Target, the oxygen regulatory protein NreC from Alphaproteobacteria (possibly a single domain of it): MSEALLAHYLAHPGRSSELDLLTGREREVVQLIAEGQSSKKVSETLAISLKTVETHRASAMHKLGLSTTAALVRYAVRNKLIEP

Starting antibody Fv: VH: EVKLHQSGAELVNPGASVKISCKAPGYISGSRYAEWVKQRPGHGLEWIGEINTQTGNTNYNEKFKDKATFTADTSSNTAYMQLSSLTSDDSAVYYCAKSPFGYWGQGTTVTVSS VL: DIELTQSPSSMYASLGERVTITCKASQDIADALNWFQQKPGKSPKTLIYHASELADGVPSRFSGSGSGQDYSLIISSLEFEDMGIYYCLQTLQQPYTFGGGTKLELK

Predicted complex (target, then binder):
């Protein structure tokens, strides 16, 4: 682990731990929303109901203490939840 | 297995108060809310409420709003629940949980003498 | 409040048997349904998130299904260590509410 990477983890110790708190489905939903998919498109991509997408999004937001979808998207981008 | 650590058992007189602590490992501190749950002997589980351990914001089950008071100490990753005006109905095992119910404490038994 | 009704309240089953425990919600809870196991003297242990998502470290013989108001926990082949009480929990809206529990005992 480089000195710069170690310094990053020490300065932001909760951020990678916060990613570990999301379930696999919660993480998938957050990633797709952050990539710009609507909840309806997310439901089609994952083959789950729109209500279930909203449940996963709401659960992720509660875990992270975020109150808006915009805050969730900013969080996801900042924490690199978007896969290349 | 990751567990939350709760304070020890309490034996108390009616009308007294107790304060139960719940400490999360640093890795779990990212889950903002600590949940509190009551389990009476031979009964099921009841959600008491929750506290955002970073902001102090609380949401209480209406049944417990005059019984329970939540506080938190962010620097120690510790949530607290104070139970007031204890009666025999308050004798129970009390759990804390986070994420919101992915990680559980070991439970704290409160016994109110009759 | 959203009421969860578990069935059965208790049951006996043999090793290797398929076990199904149900949880019916008083309204659509949109898969915000979780399952827990509690062994005597222990804290609850999470088995299933979001109706069907198996928690880390939980044996693959456990699964969850259902949607809307009707949910099930399934143990495909009962093991001795599976004895205990099983609870469902809805997290769609506060107050969060638990089912009454299902006590599972070996024959």

The site is mostly helical, taking in Ser17, Glu18, Leu21 and Thr23 to Glu26, along with a stretch from Lys51 to Gly65. Antibody residues carry H: or L: for the heavy or light chain and are numbered sequentially along each; target residues have no prefix.

Nothing here was measured: all structures and outcomes come from a structure prediction model. Each variant is compared with the reference, the best design so far.

## Variant 1

What does mutating H:glutamate 50 to serine do?

Prediction: The variant binds much more weakly. H:Glu50, in CDR-H2, hydrogen bonds to His62. Serine is probably too short to reach, although the variant yields no reliable pose to check.

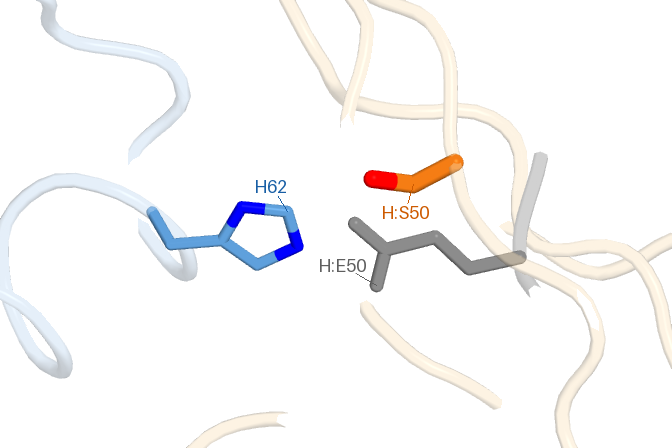
H:glutamate 50 to serine beside His62, with the old side chain gray, the new one orange and target residues blue. Throughout, dashed lines are the polar contacts of just the one model drawn; the description keeps to bonds found in a majority of the models.

## Variant 2

How does L:aspartate 31 to asparagine fare?

Prediction: The complex is greatly destabilized. L:Asp31, in CDR-L1, hydrogen bonds to Thr52 and rests against it. The variant cannot be placed with confidence, but since asparagine is similar in size, the carboxylate seems to matter.

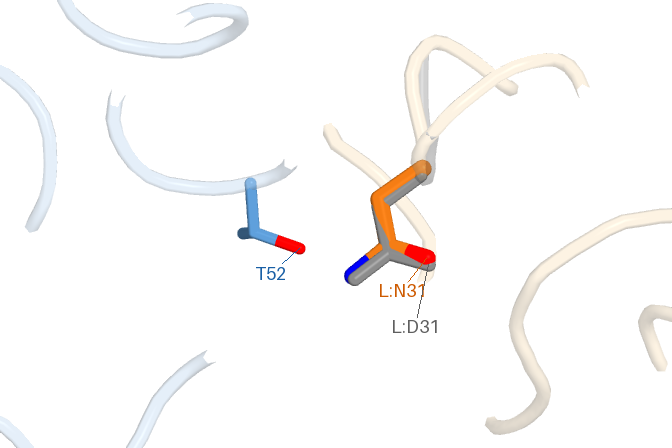
L:aspartate 31 to asparagine near Thr52, with the variant overlaid on the earlier pose.

## Variant 3

What follows from changing H:tyrosine 33 to valine?

Prediction: Binding is weaker. Valine still packs against His62 from CDR-H1, and H:Glu50 and H:Pro100 now do too. However, H:Arg32 loses its salt bridge with Glu18, and H:Tyr103 leaves Leu21. The smaller side chain may let the interface shift.

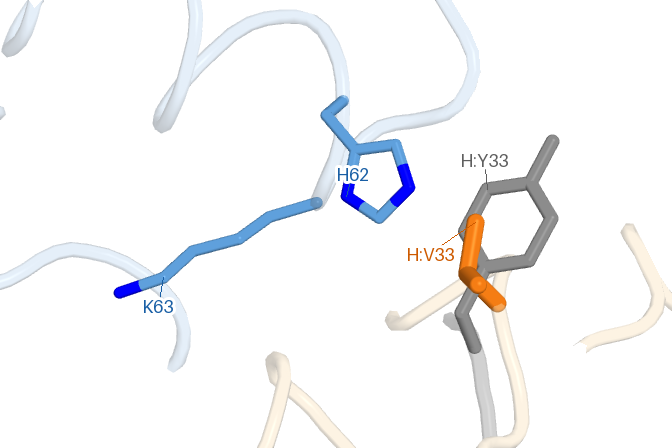
H:tyrosine 33 to valine, with His62 and Lys63.

## Variant 4

What happens on mutating L:glutamate 53 to aspartate?

Prediction: This destabilizes the complex. From CDR-L2, L:Glu53 hydrogen bonds to Thr23 and the backbone of Gly24 and Arg25, and packs against Thr23 and Arg25. Aspartate retains only the Arg25 packing, suggesting that charge is insufficient without reach.

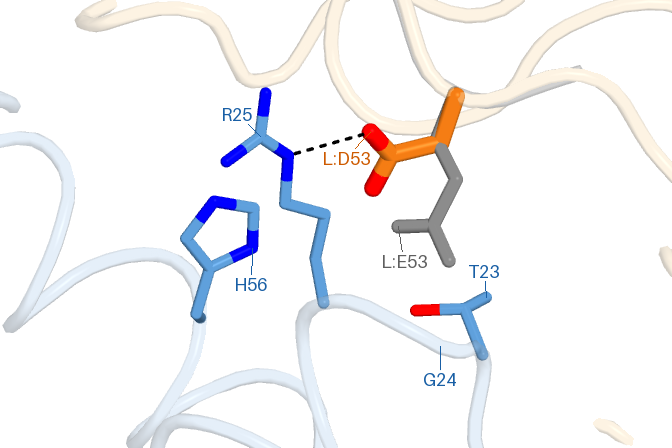
L:glutamate 53 to aspartate, with Thr23, Gly24, Arg25 and His56.

## Variant 5

What is the effect of H:tyrosine 103 to glutamate?

Prediction: The antibody binds more weakly. The tyrosine, in CDR-H3, lies against Leu21, whereas glutamate finds no lasting partner on the target. A charged group is plausibly a poor substitute for the ring.

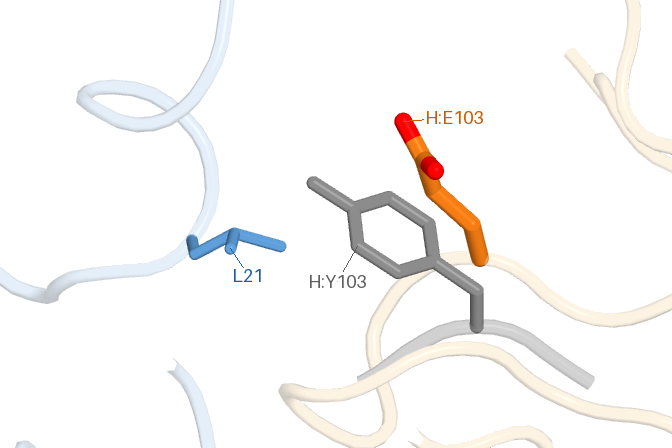
H:tyrosine 103 to glutamate near Leu21.

## Variant 6

How does the complex respond to L:glutamate 53 to asparagine?

Prediction: It is strongly destabilized. No dependable pose emerges to compare with glutamate's hydrogen bonds to Thr23, Gly24 and Arg25. Asparagine gives up both length and charge, which may explain why it fares worse than aspartate.

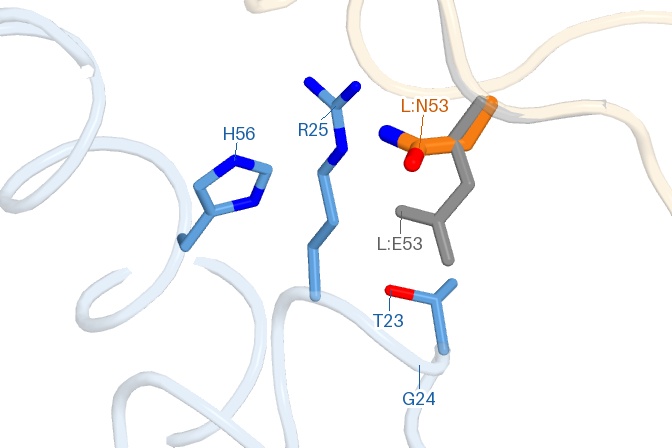
L:glutamate 53 to asparagine, superimposed on the earlier pose, with Thr23, Gly24, Arg25 and His56.

## Variant 7

What comes of mutating H:tyrosine 27 to phenylalanine?

Prediction: Binding weakens. This CDR-H1 tyrosine only grazes Ser17, while phenylalanine gains a hydrogen bond to it involving backbone. The contacts do not explain the decline.

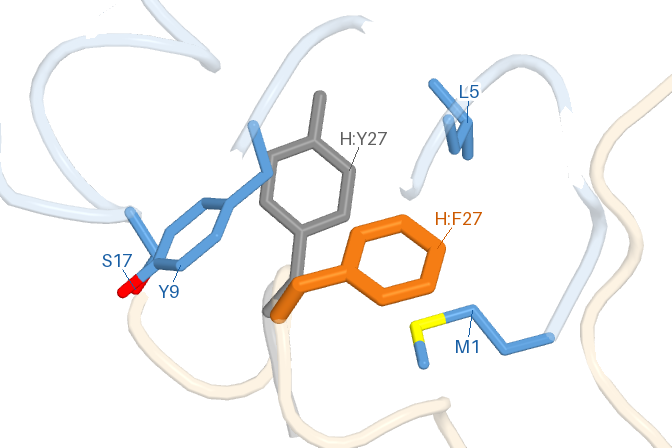
H:tyrosine 27 to phenylalanine, with Met1, Leu5, Tyr9 and Ser17, and the old binder overlaid on the new pose.

## Variant 8

What does H:glycine 30 to lysine do?

Prediction: Binding is about the same. Glycine, in CDR-H1, only brushes Glu18, Leu21 and Lys63; lysine packs against Glu18 without a salt bridge. H:Tyr27 and H:Ser31 replace H:Tyr103 against Leu21, apparently an even trade. The mutation is not kept.

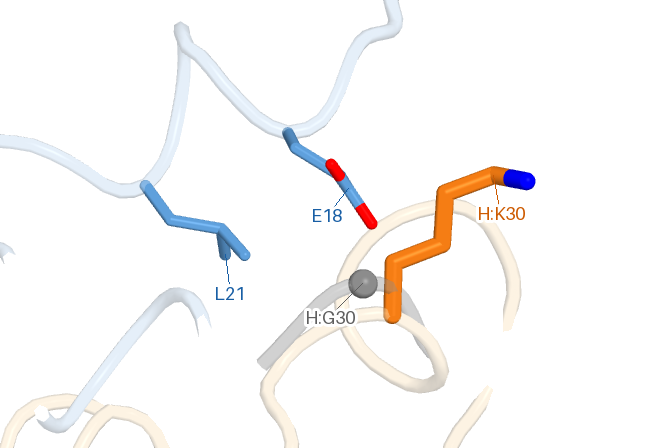
H:glycine 30 to lysine, with Glu18 and Leu21.

## Variant 9

How does H:tyrosine 27 to asparagine compare?

Prediction: Stability is essentially unchanged. Both residues make only glancing contact with Ser17, so the ring appears dispensable. The reference keeps its tyrosine.

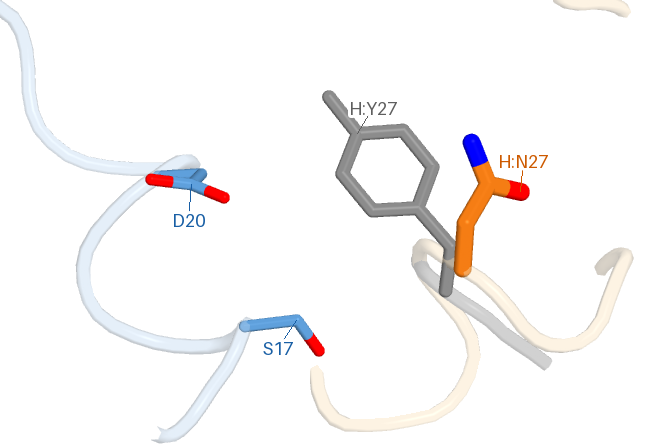
H:tyrosine 27 to asparagine near Ser17 and Asp20.

## Variant 10

What happens when L:alanine 32 is mutated to leucine?

Prediction: The variant binds far more weakly. The alanine sits in CDR-L1, just touching Thr55. Leucine may crowd this spot, but without a trustworthy pose a clash remains conjecture.

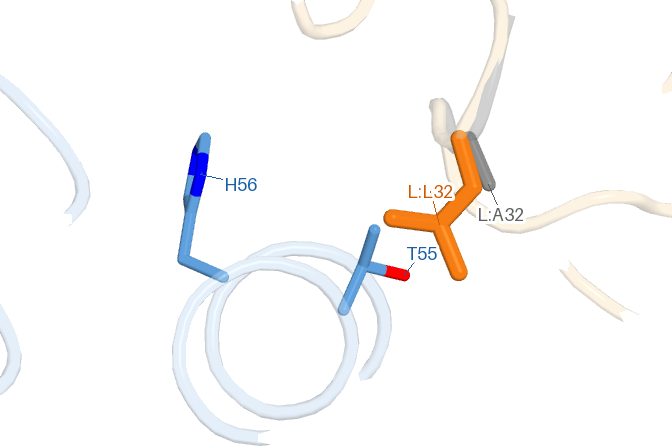
L:alanine 32 to leucine, placed on the earlier pose, with Thr55 and His56.

## Variant 11

What is the effect of H:serine 99 to asparagine?

Prediction: The complex is stabilized. Serine, in CDR-H3, scarcely reaches Leu21 and Lys63. Asparagine packs against both and hydrogen bonds to the Leu21 backbone, which seems to outweigh H:Tyr103 losing its packing there. This variant becomes the reference.

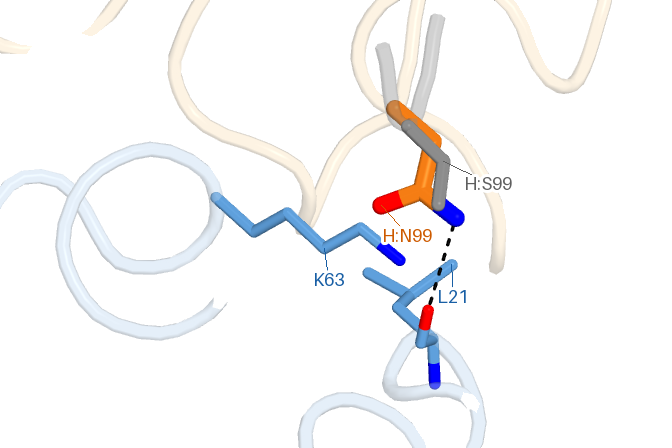
H:serine 99 to asparagine, with Leu21 and Lys63.

## Variant 12

What follows from H:tyrosine 103 to leucine?

Prediction: It binds more weakly. The tyrosine now only skims Leu21, and leucine makes no persistent target contact. So small a difference hardly explains the result; the ring may instead support the loop.

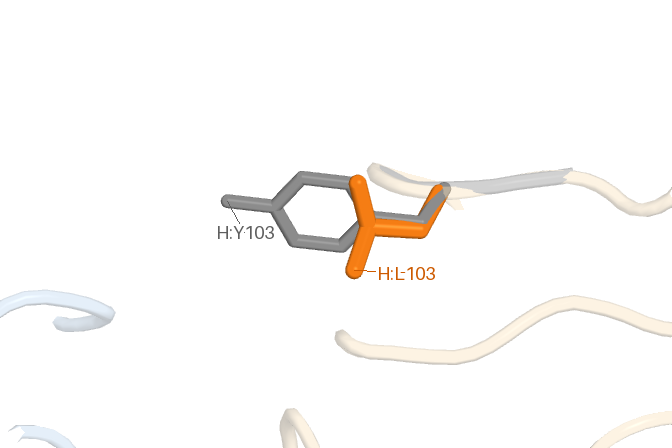
H:tyrosine 103 to leucine, with the old binder overlaid on the new pose and no target residue close enough to draw.

## Variant 13

How does H:tyrosine 33 to phenylalanine fare?

Prediction: There is no appreciable change in binding. Either ring packs against His62, suggesting that the hydroxyl contributes little. Tyrosine stays in the reference.

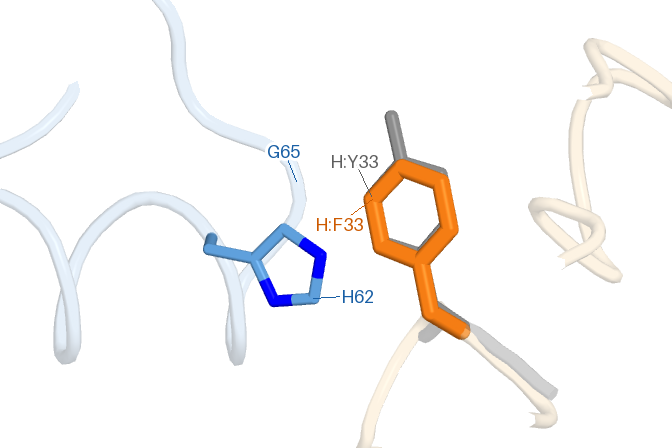
H:tyrosine 33 to phenylalanine beside His62 and Gly65.

## Variant 14

What does mutating H:tyrosine 33 to arginine do?

Prediction: It sharply destabilizes the complex. Arginine packs against His62, as tyrosine does, and even adds a hydrogen bond to its backbone. The contacts alone cannot account for this; a flexible, charged chain may suit the position less than an aromatic ring.

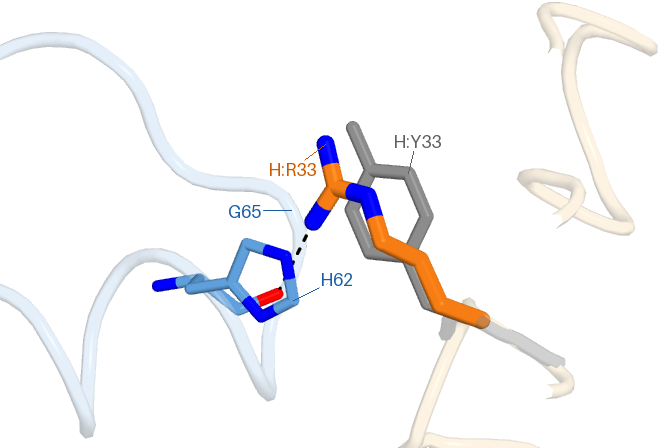
H:tyrosine 33 to arginine, with His62 and Gly65.

## Variant 15

What comes of H:proline 100 to leucine?

Prediction: The antibody binds more tightly. In the reference, this CDR-H3 proline packs against His62. Leucine spreads across Ser59, His62 and Lys63, so the larger nonpolar side chain probably covers the helix better. The reference now carries H:Leu100 alongside H:Asn99.

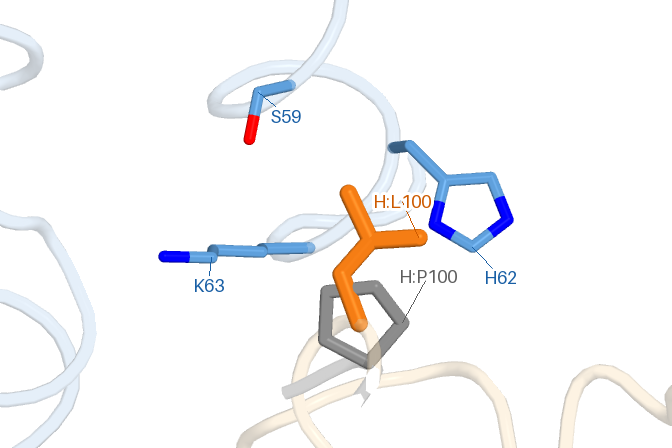
H:proline 100 to leucine, with Ser59, His62 and Lys63.

## Variant 16

How does the complex respond to H:tyrosine 27 to histidine?

Prediction: Its stability stays about level. Tyrosine lightly touches Ser17 and Leu21, and histidine only Ser17, while H:Ile28 and H:Ser31 settle against Leu21. Since asparagine is also tolerated and phenylalanine is not, a polar group may be useful here. The reference stands.

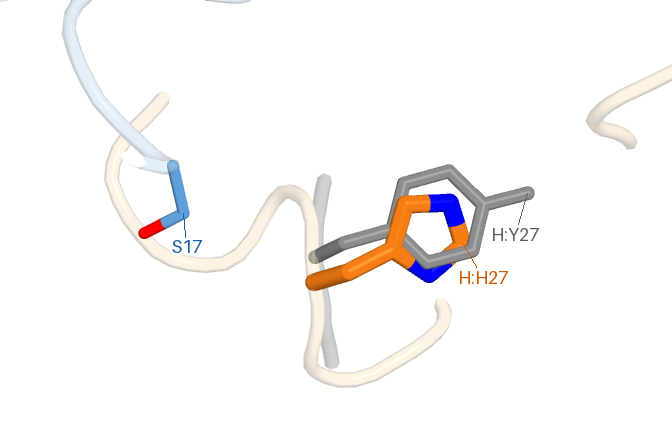
H:tyrosine 27 to histidine near Ser17.

## Variant 17

With H:Leu100 in place, what does H:tyrosine 33 to arginine do?

Prediction: Binding is again much weaker. Arginine retains the packing against His62 and hydrogen bonds to it, but that bond apparently cannot make up for replacing the ring with a charge. The mutation is dropped.

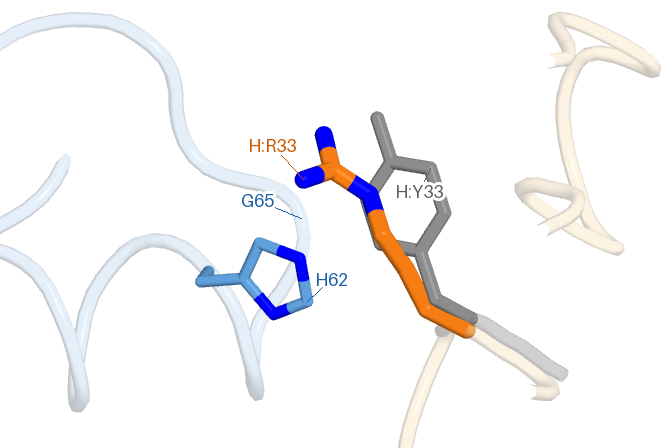
H:tyrosine 33 to arginine next to His62 and Gly65.

## What the predictions favor

The best design combines H:serine 99 to asparagine with H:proline 100 to leucine. It is predicted to bind much more tightly than the starting antibody, though its modelled interface is only moderately certain.

Final sequence: VH: EVKLHQSGAELVNPGASVKISCKAPGYISGSRYAEWVKQRPGHGLEWIGEINTQTGNTNYNEKFKDKATFTADTSSNTAYMQLSSLTSDDSAVYYCAKNLFGYWGQGTTVTVSS VL: DIELTQSPSSMYASLGERVTITCKASQDIADALNWFQQKPGKSPKTLIYHASELADGVPSRFSGSGSGQDYSLIISSLEFEDMGIYYCLQTLQQPYTFGGGTKLELK

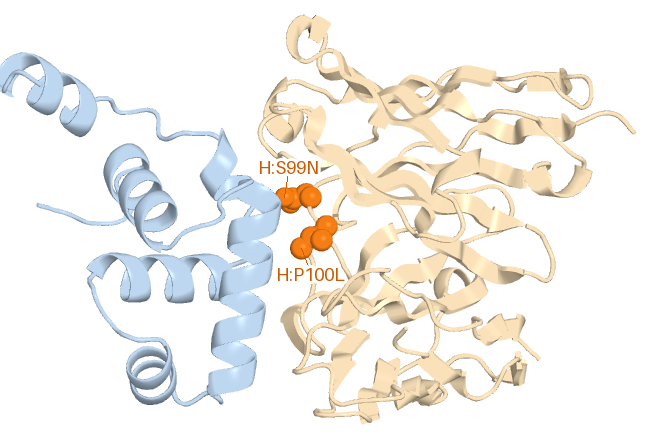
The final complex, with the target pale blue, the binder pale orange and the mutated side chains as orange spheres.

Around His62, the predictions favor an aromatic ring at H:33, glutamate at H:50 and leucine at H:100, with asparagine at H:99 reaching Leu21 and Lys63. In the light chain, they favor aspartate at L:31 for Thr52 and glutamate's length and charge at L:53 for Thr23 through Arg25.

Other modelled contacts come from positions never varied. H:Arg32 and L:Asp28 form salt bridges with Glu18 and Lys51, respectively. L:Ala30 hydrogen bonds to Thr55, L:His50 to Glu26 and L:Tyr96 to His62, while L:Tyr49 packs against Thr23.

The predictions argue against shortening or neutralizing the acids at H:50, L:31 and L:53, adding bulk at L:32, or putting valine or arginine at H:33. They prefer tyrosine at H:103 despite its slight contact. H:30 accepts lysine, and H:27 accepts the polar replacements tried, without gain, but phenylalanine at H:27 is best avoided.